The target is the anti-sigma-B factor antagonist from Planctomycetota.

Target sequence: MQITTEIFGNVLVAHTPDELTDDTSGDFVTALSEAINEQHYQVVLQMDRSDLLDSAGLTALLDLQDLTREHGGNLKISGLEEPGKKILEMTRLDQRIDLFDSVIEAVSSFQ

Starting binder sequence: MKKKELKKILKIIKDIFPDVFEKYYGEDAEEEFEELYEDQLEEIENSDNDEEVEEQVEQAFQEFFKEVLKQ

Structure prediction before any mutation:
């Protein structure tokens, strides 16, 4: 799977697929893990096109965040819309993963 | 949000619960969550104020899910 990415200083912005589910999350995790292991430890996931999030998708987000933290970095989310945003807020996962309305806000938060 | 959309969100959380959240709780966790889920569905059905019930349901779920913060 090829992932659309951009670099803003030391922050990697990666765009999630339209669906981050059981069918897509394995390949996404593999591809993004390779970038993280190549010294991209501050990551923003732009999720503005992702409209479905299941248990596999949530597990992928948490595993990728753990990987960035193992390297002293972090993973943050921008552009997450409903229903995903409400799901994270109602389950307290928004307290474990920082959410932002825009990529610019998320990238800026690493400073 | 509309009642229909709020109920859909609750259903998604219920479907996710065993794989993502049950590990933060004990063996009766899914049964305890289902009681919360059913109670909040009833609150949604009985409400005539979509914004008020959304806030109330959100607070009830956040109270239940405080265990996620303890890990």
């Amino acid at each position: 799977m090829q992932i659309t990415t951009e670099i803003f200083g030391n922050v990697l912005v990666a765009h999630t697929p339209d669906e981050l589910t059981d069918d897509t999350s394995g390949d996404f995790v593999t591809a993004l893990s390779e970038a993280i292991n190549e010294q991209h430890y501050q990551v923003v996931l732009q999720m503005d096109r992702s409209d479905l999030l299941d248990s596999a998708g949530l597990t992928a987000l948490l595993d990728l965040q753990d990987l960035t933290r193992e390297h002293g970095g972090n993973l943050k989310i921008s552009g997450l819309e409903e229903p995903g945003k409400k799901i994270l807020e109602m389950t307290r996962l928004d307290q474990r993963i920082d959410l932002f309305d825009s990529v610019i806000e998320a990238v800026s938060s690493f400073q | 949000m509309k009642k229909k959309e709020l109920k859909k969100i609750l259903k998604i959380i219920k479907d996710i619960f065993p794989d993502v959240f049950e590990k933060y709780y004990g063996e009766d966790a899914e049964e305890e969550f289902e009681e919360l889920y059913e109670d909040q569905l009833e609150e949604i059905e009985n409400s005539d104020n979509d914004e008020e019930v959304e806030e109330q349901v959100e607070q009830a779920f956040q109270e239940f899910f405080k265990e996620v913060l303890k890990q």

All structures and changes in binding described here are computed predictions, not measurements.

## Step 1: I16L and K23R

I16L and K23R, made on the starting design, are predicted to be beneficial. In the binder's first helix, Leu16 keeps the old isoleucine's contacts with target Ser55 and Leu58 but leaves Asp54. Lys23 has no stable partner, whereas Arg23 forms salt bridges with target Asp63 and Asp66. Its broad, positively charged tip suits these neighboring acids and plausibly explains the gain, though the edits are not tested separately. This design becomes the parent.

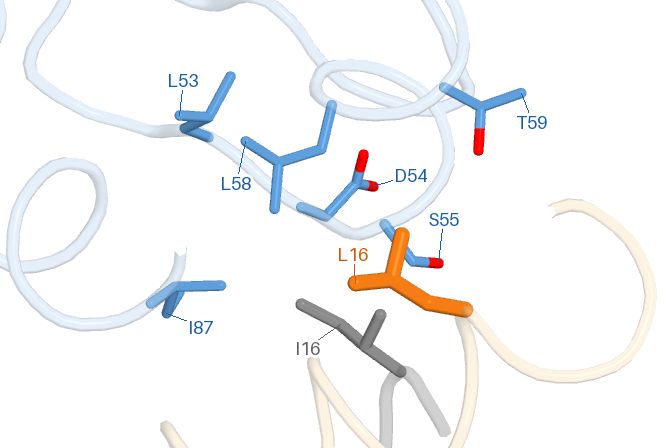
I16L is shown near target Asp54, Ser55 and Leu58, with the old side chain in gray, the new one in orange and target residues in blue. Each close-up shows one of several predicted models, with close polar atoms joined by dashes; only those that persist from model to model count as bonds in the text.

## Step 2: I12R and Y24F

The pair I12R and Y24F is expected to hurt. In the first helix, Arg12 stays against target Ile87 and gains a salt bridge and a backbone hydrogen bond with Asp51, but loses the isoleucine's contact with Ser55. Binder Phe24 meets the same target residues as the tyrosine: Leu62, Leu93 and Arg96. The contacts do not readily explain the decline, and the parent is kept.

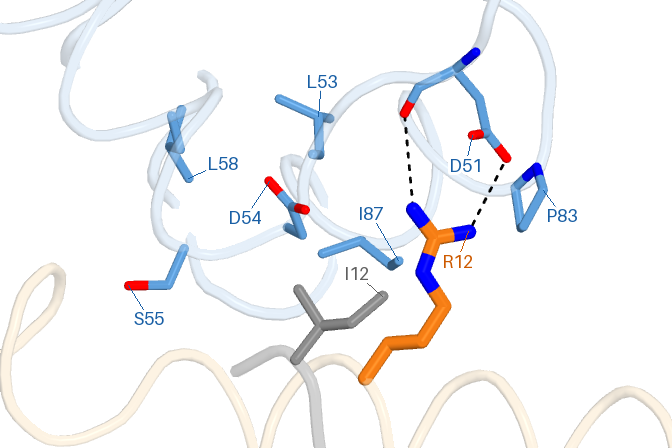
I12R is shown with target Asp51, Ser55 and Ile87.

## Step 3: Y25V and Q62W

Combining Y25V with Q62W is predicted to be deleterious. The binder's Tyr25 hydrogen-bonds to the backbone of target Thr91 and rests against Leu93, while the short, nonpolar valine reaches neither. In the third helix, Trp62 lies against target Arg92, and its backbone hydrogen bond shifts from Arg92 to Met90. Binder Arg23 also loses its bridge to target Asp66. Either edit could be responsible, and neither is retained.

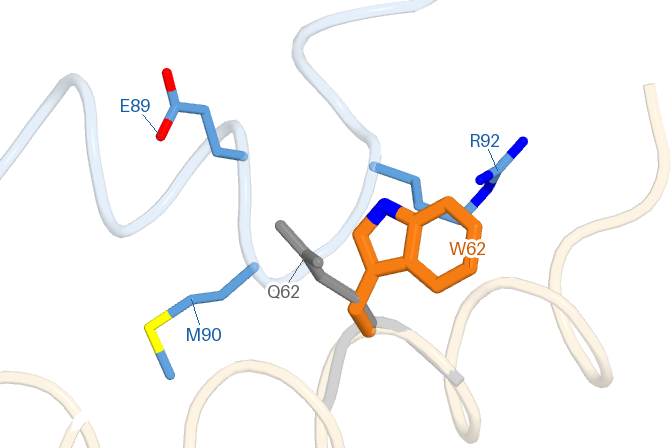
Q62W is shown beside target Glu89, Met90 and Arg92.

## Step 4: I9T and F65E

I9T with F65E is expected to hurt considerably. Ile9, in the binder's first helix, covers target Pro83, Ile87 and Met90, but the smaller, more polar threonine keeps only Ile87. In the third helix, Glu65 trades the phenylalanine's contact with target Thr91 for a salt bridge with Arg92. The new charge pair apparently cannot make up for the lost nonpolar surface. The parent stands.

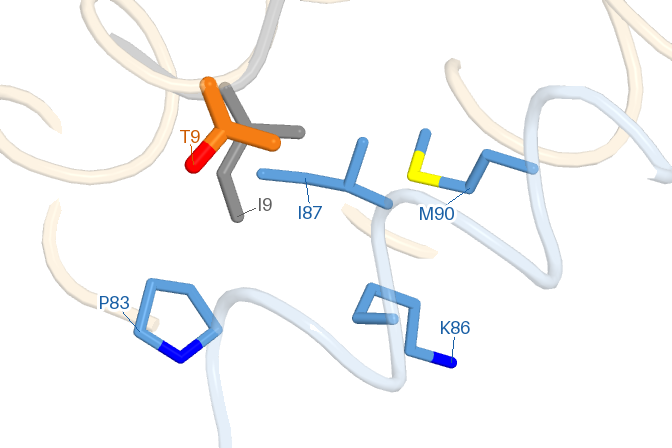
I9T is shown facing target Pro83, Lys86, Ile87 and Met90.

## Step 5: V20M and F61V

A strongly deleterious effect is predicted for V20M and F61V. The binder's Val20 sits against target Leu62, whereas Met20 leaves it and only grazes Leu93. Binder Val61 still meets target Met90, though with much less side chain than phenylalanine offers. A looser nonpolar fit at either site may be the cause, along with the loss of the bridge from binder Arg23 to target Asp66. Both edits are dropped.

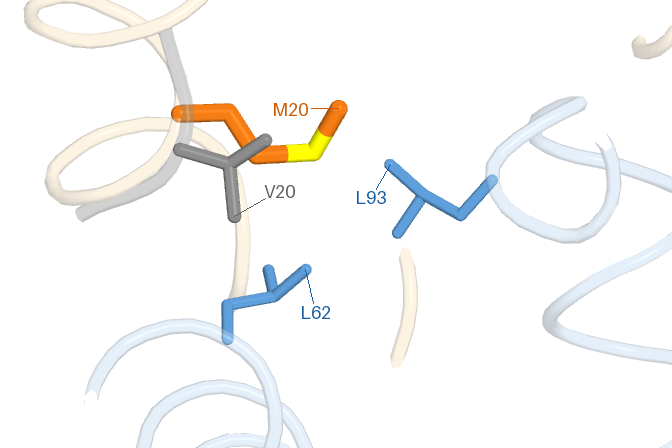
V20M is shown with target Leu62 and Leu93.

## Step 6: V20L and K66D

Together, V20L and K66D are expected to help. Binder Leu20 settles against target Thr91 and Leu93 in place of the valine's contact with Leu62, which binder Arg23 now picks up. In the third helix, Lys66 puts a positive charge beside target Arg92, and Asp66 turns that encounter into a salt bridge. Binder Asp19 also gains a hydrogen bond to target Thr59. Both a closer nonpolar fit and better matched charges could contribute. This design is the new parent.

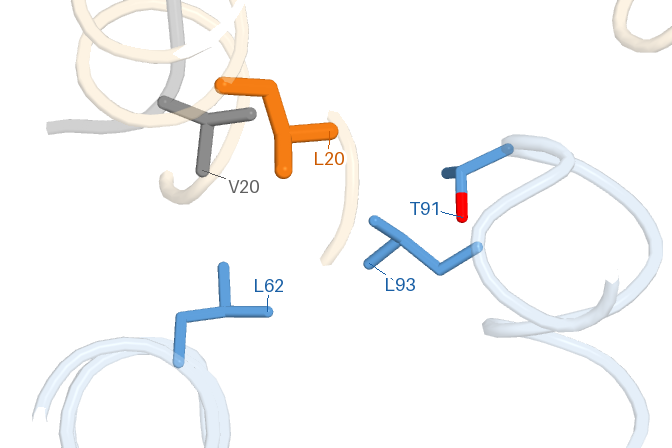
V20L is shown among target Leu62, Thr91 and Leu93.

## Step 7: I9K and R23M

I9K and R23M are predicted to be highly deleterious. Binder Lys9 stays near target Pro83, Lys86 and Ile87 but loses Met90, and it brings a positive charge to a largely nonpolar patch that already has a lysine. The uncharged Met23 touches target Arg96 and gives up the arginine's contacts with Leu62, Asp63 and Asp66. Both changes look like poor chemical matches, and the parent is unchanged.

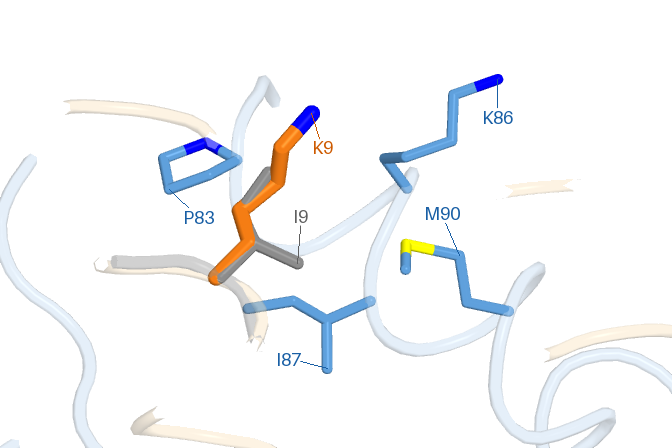
I9K is shown next to target Pro83, Lys86, Ile87 and Met90.

## Step 8: E5D and I13W

E5D plus I13W is expected to hurt badly. Binder position 5 has no lasting target contact with either acid. Ile13, in the first helix, fits against target Ile87, Met90 and Thr91, while tryptophan loses Ile87. Binder Leu20 also comes away from target Thr91 and Leu93, suggesting that the bulky ring disturbs the surrounding fit. That makes I13W the likelier cause, although it is not isolated. Neither edit is carried forward.

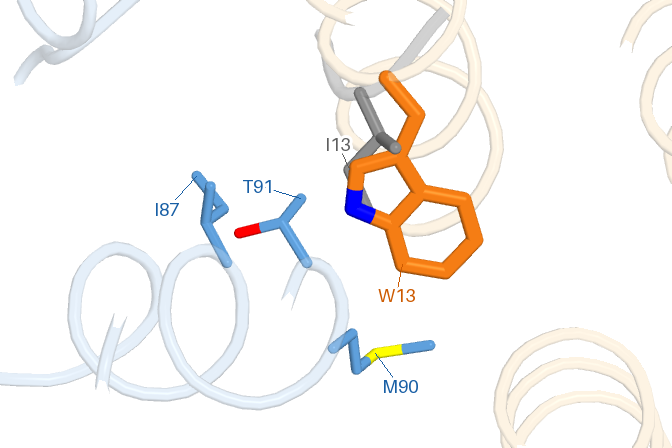
I13W is shown against target Ile87, Met90 and Thr91.

## Step 9: D15N and R23S

With D15N and R23S, the predicted effect is strongly deleterious. Binder residue 15 only brushes target Ser55, whether it is aspartate or asparagine. Ser23 is short and uncharged, and it keeps neither the arginine's salt bridges to target Asp63 and Asp66 nor its contact with Leu62. Leaving the acidic patch without its partner probably accounts for much of the decline. The parent stays.

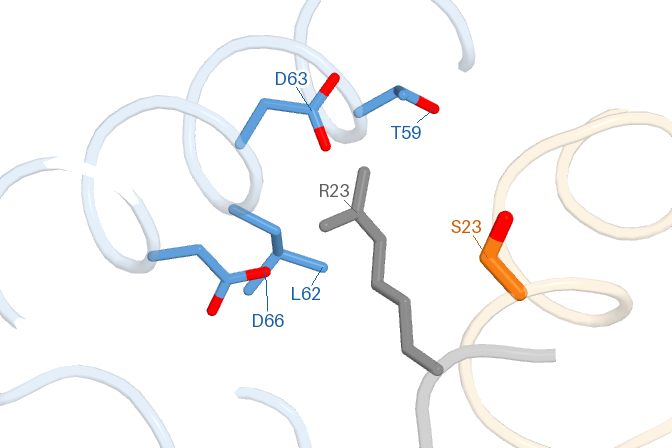
R23S is shown across from target Leu62, Asp63 and Asp66.

## Step 10: E5P and Q62L

The edits E5P and Q62L are expected to hurt substantially. In the parent, binder Gln62 hydrogen-bonds to the backbone of target Glu89 and lies against Met90 and Arg92. Leucine has no polar group to offer and retains only the Arg92 contact. Binder position 5 remains off the interface, but proline could disturb the beginning of the first helix. The two effects cannot be separated, and both edits are discarded.

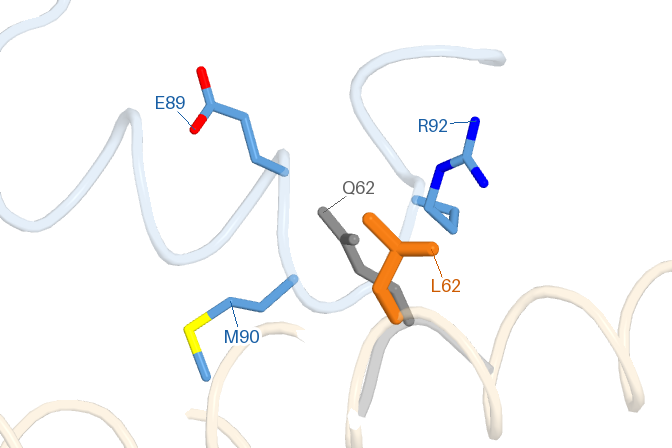
Q62L is shown with target Glu89, Met90 and Arg92.

## Step 11: I9R and D19L

Introducing I9R and D19L is predicted to be very deleterious. Binder Arg9 touches target Lys86, Ile87 and Met90 but loses Pro83, and the salt bridge from binder Glu54 to Lys86 disappears, as it does with Lys9. This again suggests that a positive charge is unwelcome here. Binder Leu19 touches target Thr59 but cannot reproduce the aspartate's hydrogen bond. The parent is retained.

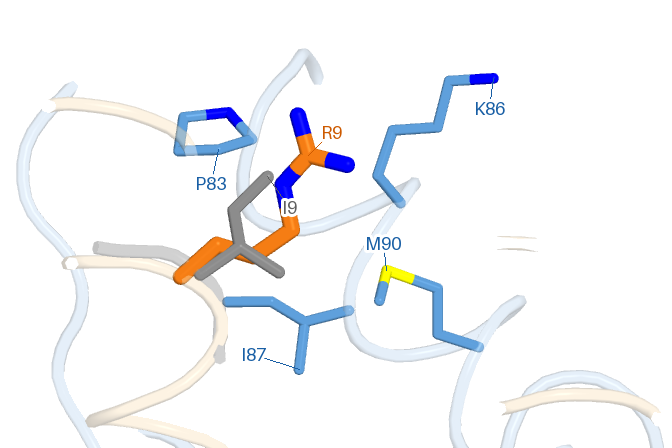
I9R is shown near target Pro83, Lys86, Ile87 and Met90.

## Step 12: E54Q and E63D

E54Q and E63D, both in the binder's third helix, are predicted to be neutral. Gln54 gives up the glutamate's salt bridge with target Lys86 and barely reaches it, while binder Glu58 gains contact with that lysine. Binder position 63 has no consistent partner before or after. The bridge from position 54 therefore seems dispensable, perhaps because Glu58 is close by. The parent remains as it is.

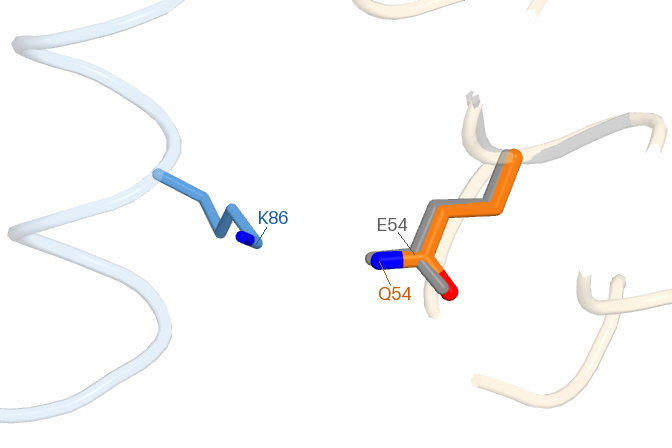
E54Q is shown beside target Lys86.

## Step 13: R23I and D66E

R23I paired with D66E is expected to hurt severely. Binder Ile23 makes no stable contact, so the arginine's links to target Leu62, Asp63 and Asp66 all vanish. Binder Glu66 preserves the salt bridge with target Arg92, though it no longer nestles against that residue. As with methionine and serine, the missing positive charge at position 23 is a likely contributor. Neither edit is kept.

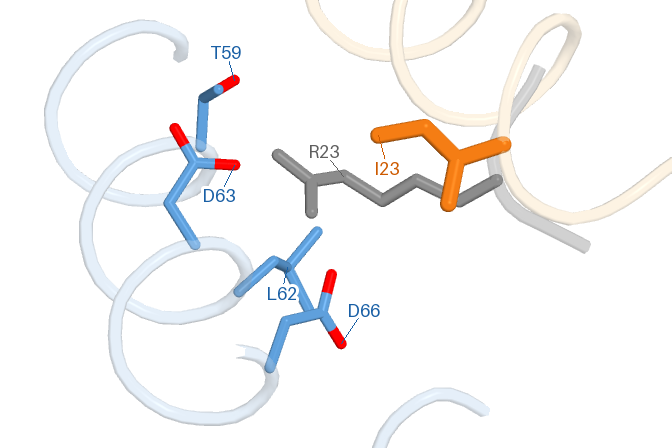
R23I is shown opposite target Leu62, Asp63 and Asp66.

## Step 14: E54Q and F65L

The combination of E54Q and F65L is predicted to be beneficial. Binder Gln54 again loses the bridge to target Lys86. Binder Leu65 touches target Thr91 and Arg92, just as phenylalanine does, while binder Tyr25 and Gln62 regain hydrogen bonds with Thr91 and Arg92, respectively. The smaller side chain may let these neighbors seat better. Since E54Q is part of a neutral pair in step 12, F65L is the more probable source of the gain. Both edits pass into the new parent.

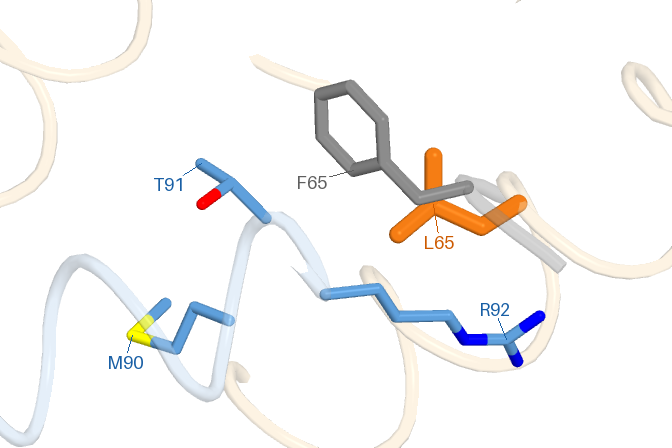
F65L is shown with target Met90, Thr91 and Arg92.

## Step 15: F17H and D66W

F17H and D66W are expected to hurt greatly. The variant cannot be placed on the target with confidence, so its contacts are unknown. In the parent, binder Asp66 forms a salt bridge with target Arg92, which tryptophan cannot do. Binder Phe17 only skims target Thr91, so a more polar histidine might act through the binder's own fold, but this is speculation. The parent is kept.

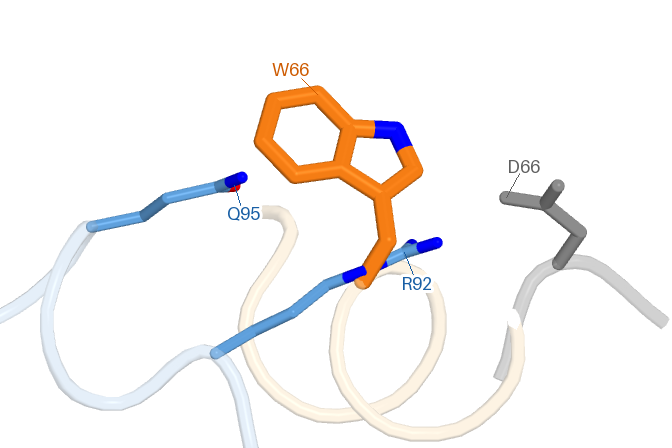
D66W is shown near target Arg92 and Gln95, with the variant overlaid on the parent's pose.

## Step 16: I13K and D15K

A large deleterious effect is predicted for I13K with D15K. Here too, no reliable bound arrangement emerges. The parent's Ile13 lies against target Ile87, Met90 and Thr91, whereas its Asp15 hardly meets target Ser55. Putting a charge into the mostly nonpolar site at position 13 is the more plausible problem, though the edits are not separated. Both are dropped.

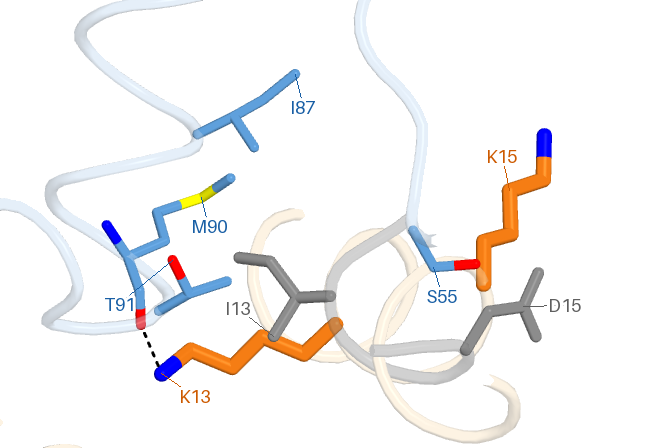
I13K and D15K are shown with target Ser55, Ile87, Met90 and Thr91.

## Step 17: L65P and D66E

Making L65P and D66E is expected to hurt markedly. Binder Pro65 keeps contact with target Arg92 but loses Thr91, and Glu66 only grazes Arg92, with no salt bridge. Binder Gln62 also loses hydrogen bonds to target Glu89 and Arg92. Proline lacks the backbone hydrogen that a helix needs, so distortion of the third helix could explain these clustered losses. The parent stands.

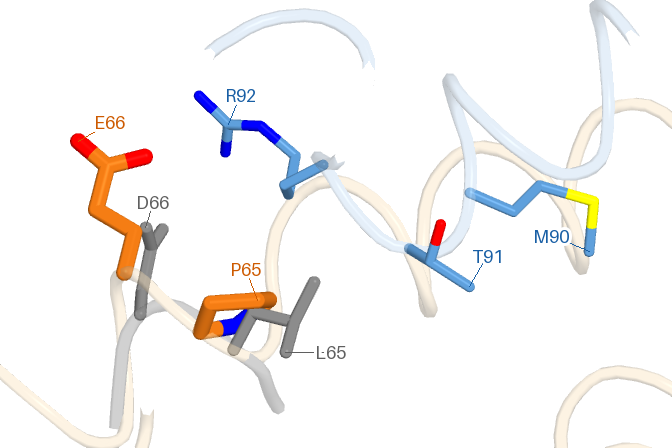
L65P and D66E are shown beside target Met90, Thr91 and Arg92.

## Step 18: I13L and L20K

I13L and L20K are predicted to be strongly deleterious. Binder Leu13 retains target Thr91 but loses Ile87 and Met90, suggesting that shape matters here as well as nonpolar character. Binder Lys20 leaves target Thr91 and Leu93 to touch Thr59 and form a salt bridge with Asp63. As in step 4, an added charge pair does not appear to repay lost nonpolar contact. Neither edit is retained.

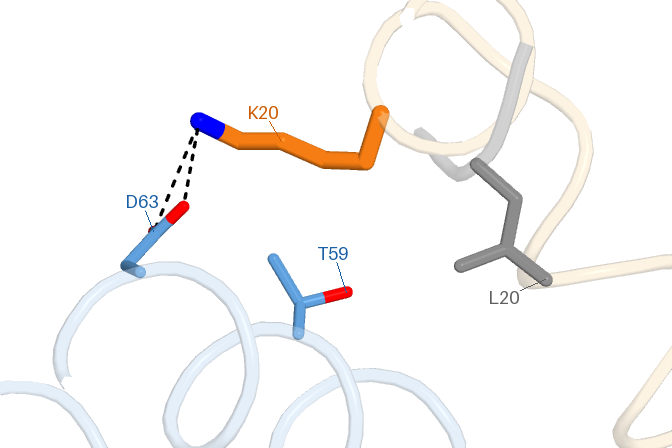
L20K is shown near target Thr59 and Asp63, with the parent overlaid on the variant's pose.

## The final design and what the target favors

The best design overall comes from step 14 and carries I16L, V20L, K23R, E54Q, F65L and K66D. It is predicted to bind far better than the starting design, and its interface is modelled with confidence.

Final binder sequence: MKKKELKKILKIIKDLFPDLFERYYGEDAEEEFEELYEDQLEEIENSDNDEEVQEQVEQAFQEFLDEVLKQ

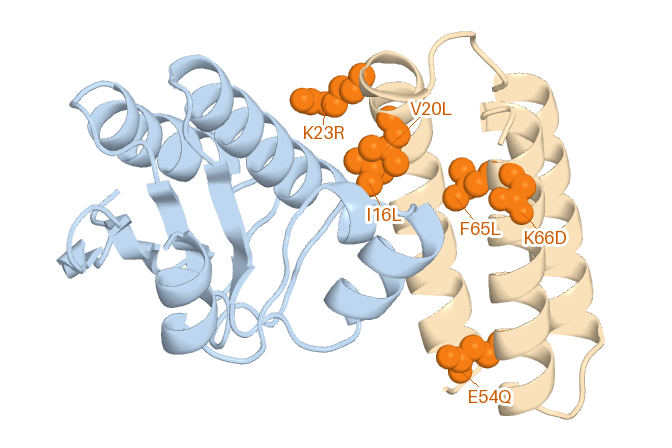
The whole final complex is shown with the target in pale blue, the binder in pale orange and the side chains that differ from the start as orange spheres.

The predictions favor a nonpolar center, supplied by the binder's first and third helices. Isoleucines at binder positions 9, 12 and 13 cover target Ile87 and its surroundings, and Phe61 meets target Met90. Leucines suit binder position 16 against target Leu58, position 20 against Thr91 and Leu93, and position 65 against Thr91 and Arg92.

Around that center, they favor matched charges: arginine at binder position 23 for target Asp63 and Asp66, and aspartate at binder position 66 for target Arg92. Binder Glu58 pairs with target Lys86, so position 54 need not be charged. The favored designs also keep side chains able to hydrogen-bond, with binder Asp19 reaching target Thr59, Tyr25 reaching the Thr91 backbone, and Gln62 reaching the Glu89 backbone and Arg92.

The predictions disfavor charges at binder positions 9, 12, 13, 20 and 65, even where a salt bridge forms. They also argue against replacing Arg23, changing the size or shape of Ile13, and putting proline in the helices. Because every step pairs two edits, these preferences for single positions remain inferences.